Mutating a minibinder against a DUF4382 protein

The target is a DUF4382 domain-containing protein from Flavobacteriaceae.

Target sequence: MFLKKLMFSSILLCASLCCPEEDIEDCSLVNCVAVDNSIYITFVDNTSGENLITDGTYDATQIEIVDLDSNPVNFELQKDFENEDTLVVDLQNTTIGNQDYRILLGDTVSFNFTLTTFSGAGSICCGPYTGIDNASLTGIEGEFVNQGTLPIAITVFIL

Starting binder, a 74-residue minibinder: SEEAREVFRRVMLAFQQLQRAQRQGKNLEEEQYQKLEEILKSAGRQDLLEEYRKAVEEGKAPLNFRESLQKMNR

Computed backbone of the complex, before any changes:
């Protein structure tokens, strides 16, 4: 009993040392996810859960996004699988580090989304990715969906 | 590939719908459930829908998408 536990510990150590860094010989067999450095934002009523762009409460002309330097940030609206509107910000050749975006919706809703990113090595076949160190909302309640990397989906709950 | 990107986008947005429903205490309607199941099956991630169902039955906190999705192939 006791000797078998010691052997298992030794085997685990050997397994760690025997794991080569990479054993991929043919990258054509790897289906890499194309780079998507986008932020997806959905605006919902906190009580009803209705999408406030889709139901017509707000439209695209009532959305403004600015960065820390007060430069306007481009966005577009896309449909999800339920045919509801999602705001998409494509960061393109990603700004790495600390980013702060102010989002305005209509005359009365204003909040900040803070994002801290880094460049991750990725894999030999698929290359680097944009990792997320931190993501937070200030001035509104919301939830995030991500894998610790971009893209990130955000739901904001409008009171 | 662009196809893999679109599948991942659909899974991400599908999981966002699950969180939204859980926050509101709403049961999924049959049509919504079928659509989410089709999306998650197409990505090989029906396990995420089963995790959602189990979490609701056990009265647990909303799903942590980051942990659940880390098992998804990139």
């Amino acid at each position: 009993m006791f000797l078998k536990k010691l052997m298992f510990s030794s085997i685990l150590l050997c397994a760690s040392l025997c794991c080569p860094e990479e054993d991929i010989e043919d990258c054509s067999l790897v289906n890499c996810v194309a780079v998507d450095n986008s932020i997806y934002i959905t605006f919902v009523d906190n009580t009803s859960g209705e999408n406030l762009i889709t139901d017509g409460t707000y439209d695209a002309t009532q959305i403004e996004i600015v960065d820390l330097d007060s430069n306007p940030v481009n966005f577009e609206l896309q449909k999800d699988f339920e045919n509801e509107d999602t705001l998409v910000v494509d960061l393109q050749n990603t700004t790495i580090g600390n980013q702060d975006y102010r989002i305005l919706l209509g005359d009365t809703v204003s909040f900040n989304f803070t994002l801290t990113t880094f460049s991750g090595a990725g894999s030999i076949c698929c290359g680097p990715y944009t990792g997320i160190d931190n993501a937070s909302l200030t001035g509104i309640e919301g939830e995030f969906v991500n894998q610790g990397t971009l893209p990130i989906a955000i739901t904001v709950f409008i009171l | 590939s662009e196809e893999a990107r679109e599948v991942f986008r659909r899974v991400m947005l599908a999981f966002q719908q699950l969180q939204r429903a859980q926050r509101q205490g709403k049961n999924l309607e049959e049509e919504q459930y079928q659509k989410l199941e089709e999306i998650l099956k197409s990505a090989g991630r029906q396990d995420l829908l089963e995790e959602y169902r189990k979490a609701v039955e056990e009265g647990k906190a909303p799903l942590n998408f980051r942990e659940s999705l880390q098992k998804m192939n990139r």

All structures and verdicts on binding here come from computed predictions of the interface, and none has been tested by experiment.

What happens when the starting binder takes Ser1Leu and Ala14Trp? Ser1, at the binder's tip, hydrogen-bonds to target Asn31 and pairs backbones with target Cys32 and Ala34, while Ala14 in helix 1 rests against target Phe81. The mutant is predicted to impair binding. It has no reliable placement on the target. Leucine lacks serine's hydroxyl and tryptophan may be too bulky, so either could be responsible.

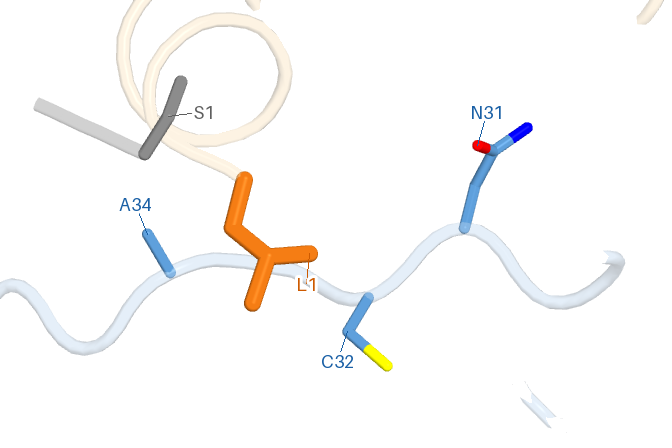
Ser1Leu beside target Asn31, Cys32 and Ala34, with the old side chain gray, the new one orange and the target's residues blue. These views use one predicted model apiece and draw its polar contacts as dashes; the discussion ignores those that don't recur across predictions.

Does Ser1Leu fare differently when paired with Ile39Val? Ser1 starts with the same bonds, and Ile39 in helix 2 lies against target Phe81. This mutant is also expected to be a weaker binder than the start. Its position is uncertain. The shared Ser1Leu is a suspect, though the shorter valine might also lose touch with the target's ring.

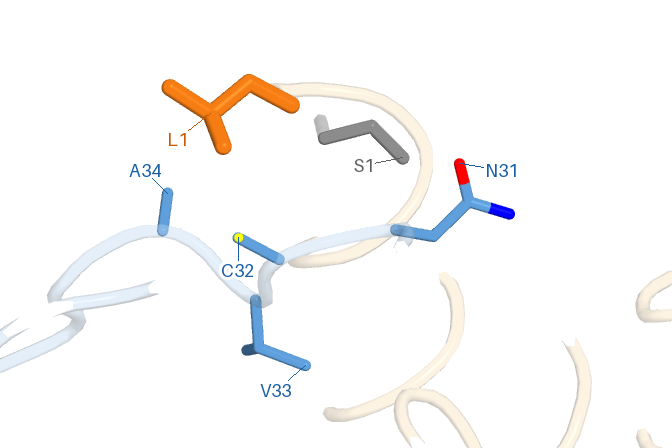
Ser1Leu with target Asn31, Cys32, Val33 and Ala34.

What do Phe8Leu and Gln19Asp do to helix 1? Phe8 leans on target Gln147 and Pro151, and Gln19 grazes target Glu143, Phe144 and Val145. By the score, the mutant is inferior to the start. No dependable complex emerges. One possible reason is that aspartate brings a negative charge near target Glu143.

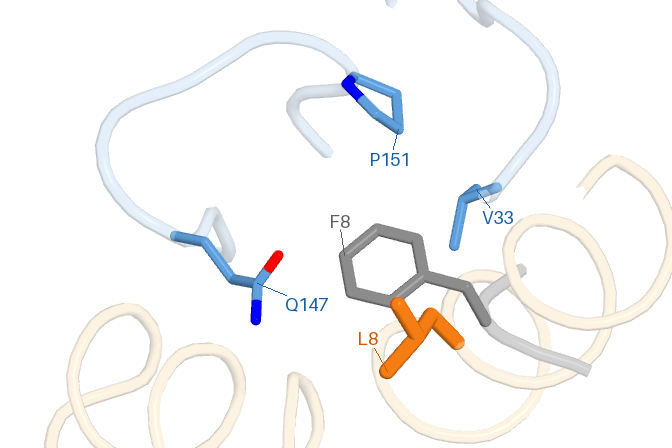
Phe8Leu laid onto the earlier pose, with target Val33, Gln147 and Pro151.

How does the binder respond to Arg5Lys with Met72Ala? Arg5 in helix 1 touches target Ala34 and forms a salt bridge with target Asp36, while Met72, in the tail, has no lasting contact. The pair is predicted to impair binding. The binding geometry is unresolved. Lysine keeps the charge, but perhaps cannot replace arginine's broad hydrogen-bonding head.

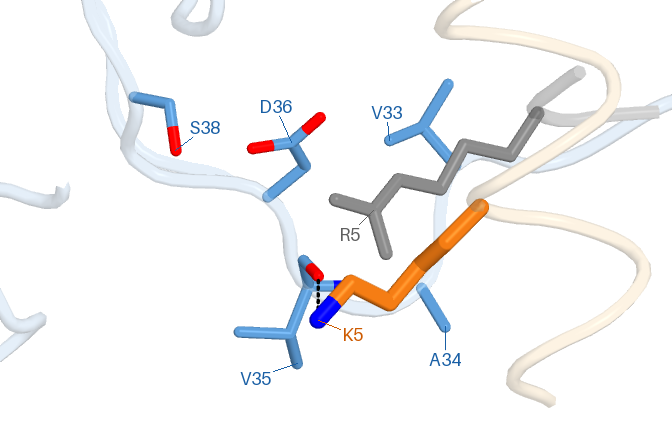
Arg5Lys with target Val33, Ala34, Val35, Asp36 and Ser38.

What follows from Leu13Phe and Gln70Glu? Leu13 in helix 1 sits against target Asp80, and Gln70 in helix 4 makes no consistent contact. The mutant is expected to be a stronger binder and becomes the running best. Phe13 reaches target Tyr40, Asp80, Phe81 and Thr86, whereas Glu70 only brushes target Gln147. The larger ring probably fills space between the target's aromatic residues, outweighing the loss of binder Ala14's contact and binder Gln17's hydrogen bond, although the two mutations are not tested separately.

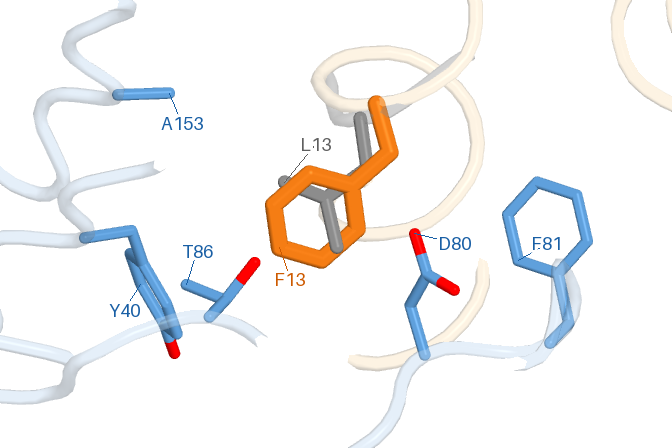
Leu13Phe among target Tyr40, Asp80, Phe81, Thr86 and Ala153.

Where do Phe8Leu and Leu69Pro leave this running best? Phe8 contacts target Gln147 and Pro151, and Leu69 in helix 4 also contacts target Gln147. Predicted binding is about unchanged, and neither mutation is kept. Leu8 meets target Ala34 and Pro151, Pro69 hardly reaches the target, and binder Ser1 loses its hydrogen bonds. Those bonds thus seem dispensable here, and the tolerance of leucine casts suspicion on Gln19Asp in the earlier pairing.

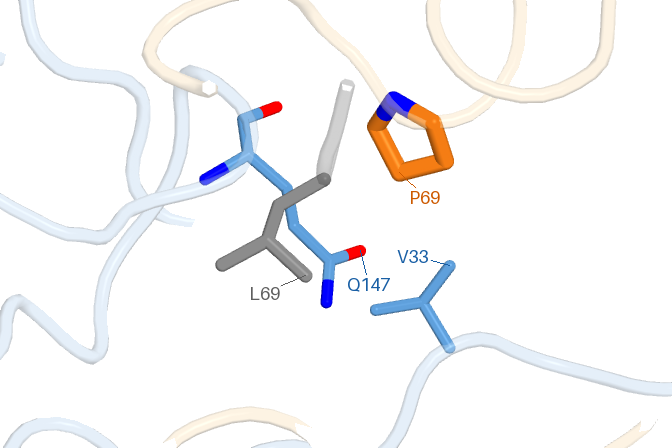
Leu69Pro with target Val33 and Gln147, the old binder laid onto the new pose.

What is the effect of Ala14Ile with Gln17Arg, both in helix 1? Ala14 now has no stable contact, and Gln17 just skims target Glu84. Together they are predicted to improve binding, and both enter the running best. The binder shifts, Ile14 packs against target Phe81, and Arg17 forms salt bridges with target Asp80 and Glu84 while touching target Glu82. Both plausibly help, with a hydrophobic side chain for the ring and a positive charge for the acids around it.

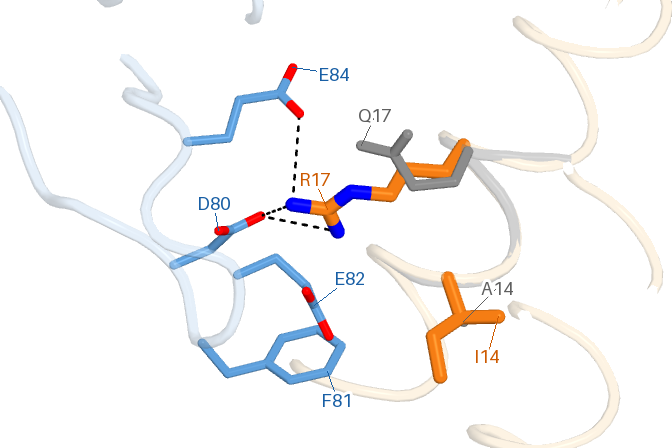
Gln17Arg and Ala14Ile with target Asp80, Phe81, Glu82 and Glu84.

What if Arg17Ile and Gln19Met come next? Arg17 holds those salt bridges, and Gln19 hydrogen-bonds to the backbone of target Phe144. The mutant is expected to be a much weaker binder than the running best. It cannot be placed with confidence. Isoleucine offers the acids no counter-charge, which is a likely cause, though Gln19's bond is also at stake.

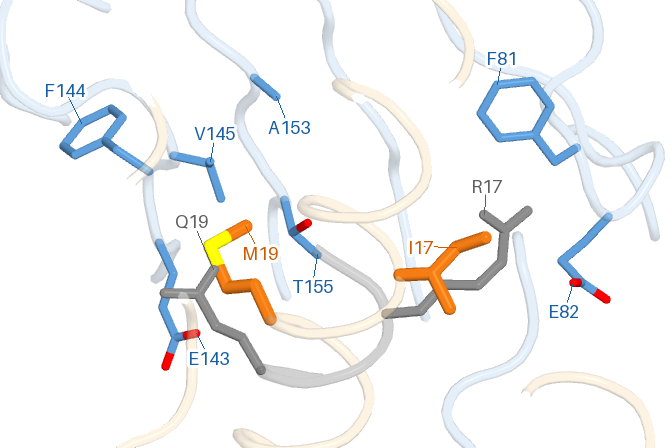
Gln19Met and Arg17Ile with target Phe81, Glu82, Glu143, Phe144, Val145, Ala153 and Thr155.

How do Phe13Leu and Gln24Glu compare? Phe13 touches target Tyr40, Asp80 and Phe81, while Gln24 in helix 1 bonds to the backbone of target Asn46 and lies against target Gly49. This mutant is far inferior to the running best by the score. In a shifted pose, Leu13 loses target Phe81 and Glu24 loses the backbone bond. The smaller hydrophobic side chain and the extra negative charge on an acidic target may both contribute.

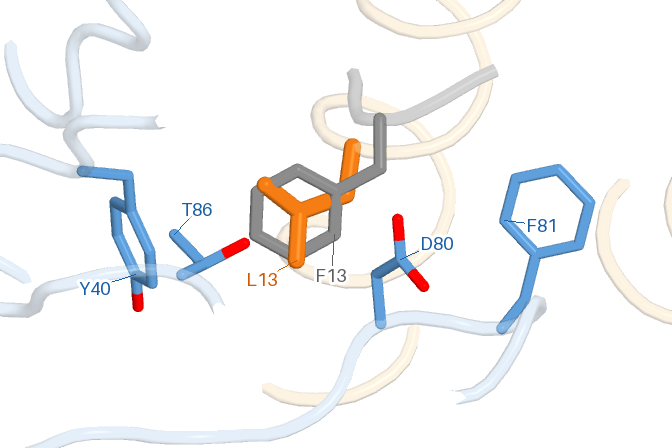
Phe13Leu with target Tyr40, Asp80, Phe81 and Thr86.

What comes of Arg10Phe with Arg17Ala? Arg10 in helix 1 lies against target Phe81, and Arg17 bridges target Asp80 and Glu84. The combination is predicted to impair binding severely. No trustworthy pose is found. Removing two positive charges beside the target's acidic patch probably costs more than a new ring could repay.

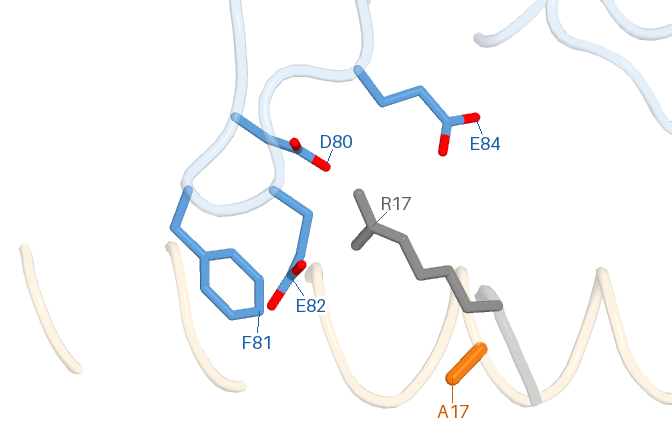
Arg17Ala laid onto the earlier pose, with target Asp80, Phe81, Glu82 and Glu84.

Do Gln19Arg and Arg66Val change the picture? Gln19 bonds to the backbone of target Phe144, and Arg66 in helix 4 has no persistent contact in this running best. The score is about level, so the running best stays. Arg19 keeps the backbone bond and adds a salt bridge to target Glu143, while Val66 grazes target Asn146. The binder also shifts, and binder Phe15 and Gln16 each lose a contact, which may offset the new bridge.

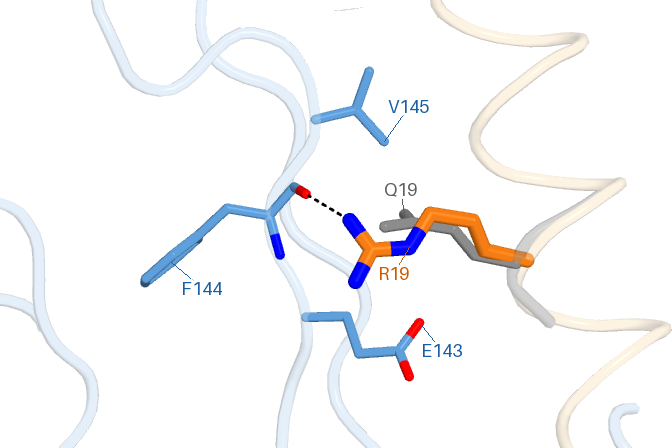
Gln19Arg with target Glu143, Phe144 and Val145.

What about Phe8Met and Arg23Asn? Phe8 rests on target Pro151, and Arg23, late in helix 1, bonds to target Asn46 and lies along target Phe157. A much weaker binder is expected. The model leaves its placement in doubt. Asparagine may be too short to replace arginine, though methionine could also fit less well than the ring.

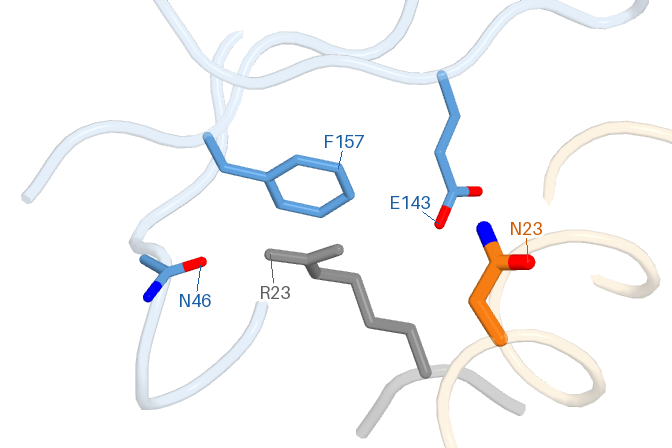
Arg23Asn laid onto the earlier pose, with target Asn46, Glu143 and Phe157.

What results from combining Arg17Gln with Gln19Arg? Arg17 pairs with target Asp80 and Glu84, and Gln19 bonds to the backbone of target Phe144. Moving the charge this way is predicted to impair binding greatly. The pose shifts, Gln17 retains only its contact with target Glu82, and Arg19 bridges to target Glu143 without the backbone bond. Since Gln19Arg was tolerated in another pairing, losing Arg17 is the likelier cause.

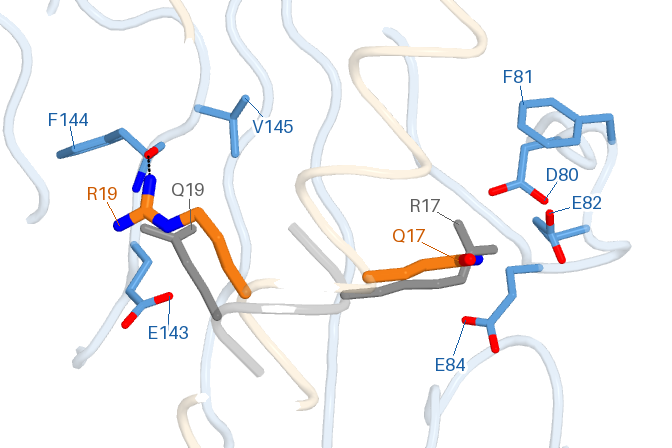
Arg17Gln and Gln19Arg with target Asp80, Phe81, Glu82, Glu84, Glu143, Phe144 and Val145.

How do Arg17Ile and Arg23Phe perform? Arg17 serves the acidic patch, and Arg23 contacts target Asn46 and Phe157. By the score, the mutant is greatly inferior to the running best. It yields no credible arrangement with the target. This fits the other replacements of Arg17, so it says little about phenylalanine at binder position 23.

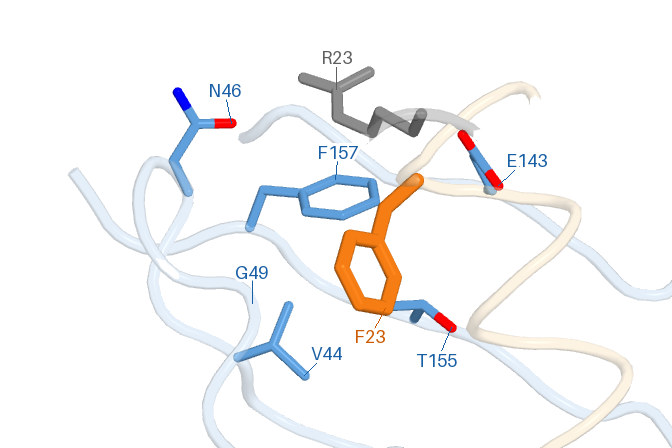
Arg23Phe laid onto the earlier pose, with target Val44, Asn46, Gly49, Glu143, Thr155 and Phe157.

What does the binder make of Gln19Leu and Phe65Met? Gln19 has its bond to the backbone of target Phe144, while Phe65 in helix 4 no longer holds any steady contact. The mutant is expected to be a much stronger binder, and it becomes the running best. Leu19 only skims target Glu143 and Val145, but Met65 packs against target Gln147 and hydrogen-bonds to it through its own backbone. Binder Ala4, Phe8 and Gln16 gain contacts with target Asn31, Val33 and Ala153, respectively, while a few other contacts go. Flexible methionine may let helix 4 settle closer, though the credit cannot be divided between the mutations.

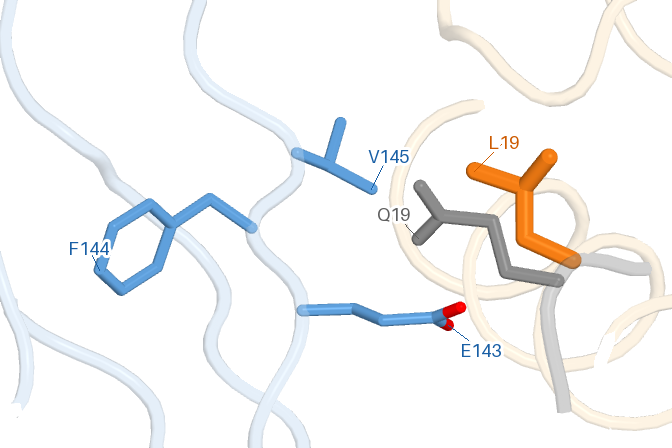
Gln19Leu with target Glu143, Phe144 and Val145.

What happens with Pro62Gly and Asn64Ser, in the loop before helix 4? Pro62's backbone bonds to target Gln147, which Asn64 lightly touches. These mutations are predicted to impair binding and are dropped. Neither new residue keeps a regular contact, and binder Phe8 loses target Val33 and Gln147. Trading rigid proline for glycine may loosen the loop that positions the helix.

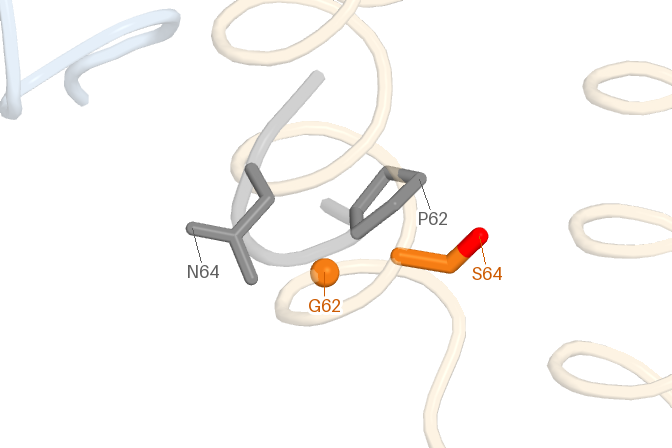
Pro62Gly and Asn64Ser, with the old binder laid onto the new pose and no target residue near enough to draw.

How does the running best respond to Met12Gln and Arg66Gln? Met12 in helix 1 packs against target Val145, Pro151 and Ala153. Arg66 now touches target Val33 and Tyr129 and bonds to target Thr149 and the backbone of target Leu150. The result is far inferior by the score. Gln12 trades its packing for a bond to the backbone of target Pro151, and Gln66 keeps only target Val33. A polar amide probably suits the hydrophobic patch poorly, and Arg66, replaceable when it was idle, now has bonds to lose.

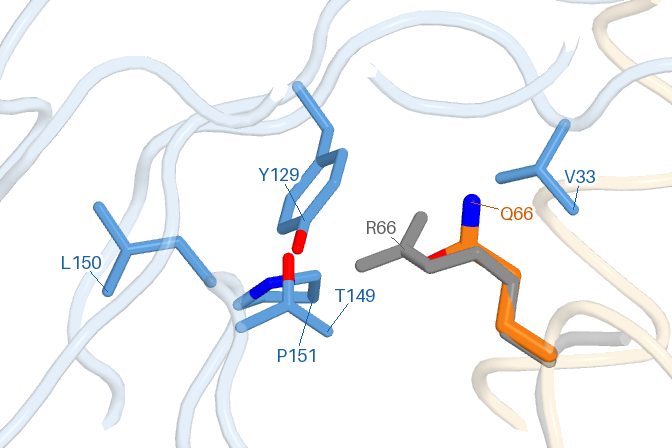
Arg66Gln with target Val33, Tyr129, Thr149, Leu150 and Pro151.

What do Phe8Gln and Ile14Ala bring? Phe8 contacts target Val33, Gln147 and Pro151, and Ile14 lies on target Phe81. The mutant is expected to bind much more weakly than the running best. Gln8 merely grazes target Val33 and Gln147, while Ala14 still touches target Phe81. Lost hydrophobic packing at binder position 8 is the more visible explanation, though the smaller alanine may contribute.

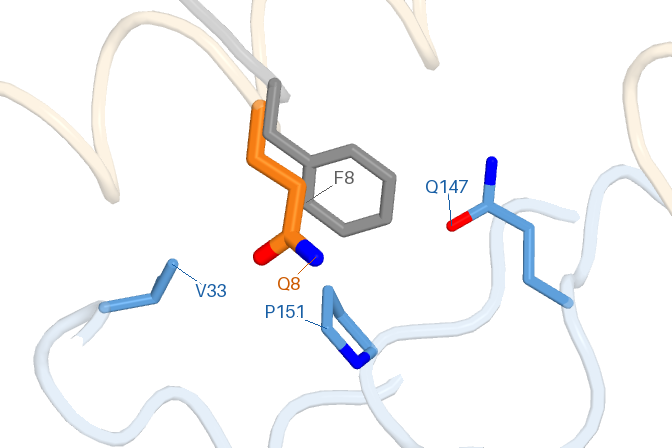
Phe8Gln with target Val33, Gln147 and Pro151.

The best design overall carries Leu13Phe, Ala14Ile, Gln17Arg, Gln19Leu, Phe65Met and Gln70Glu. It is far superior to the start by the score, and its interface is predicted with confidence.

Final sequence: SEEAREVFRRVMFIFQRLLRAQRQGKNLEEEQYQKLEEILKSAGRQDLLEEYRKAVEEGKAPLNMRESLEKMNR

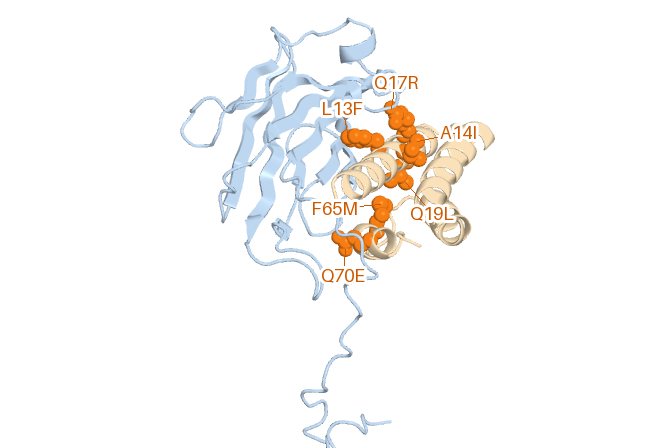
The final complex, with the target pale blue, the binder pale orange and the side chains that differ from the start as orange spheres.

The predictions favor a binder whose first helix combines hydrophobic packing with well-placed positive charges, although paired mutations make each position's share an inference. The most consistent preference is binder Arg17 facing target Asp80 and Glu84, with binder Arg20 also bridging to that glutamate. Alongside, they favor binder Phe13 against target Tyr40 and Asp80, and binder Ile14 against target Phe81. The target's Val33, Val145, Pro151 and Ala153 are best met by hydrophobic side chains at binder positions 8 and 12. Binder Arg5 and Arg23 appear worth keeping, while position 19 needs no hydrogen bond and accepts leucine.

At helix 4, the predictions favor binder Pro62 and Met65 beside target Gln147, with binder Arg66 reaching target Thr149 and Leu150. Binder Glu70, at first almost idle, ends up bonded to target Asn31, Val33 and Tyr129. The changes to avoid are neutral replacements for Arg17, glutamine at binder positions 8 or 12 and, more tentatively, acids at positions 19 or 24, leucine at position 1 and a floppier loop before helix 4.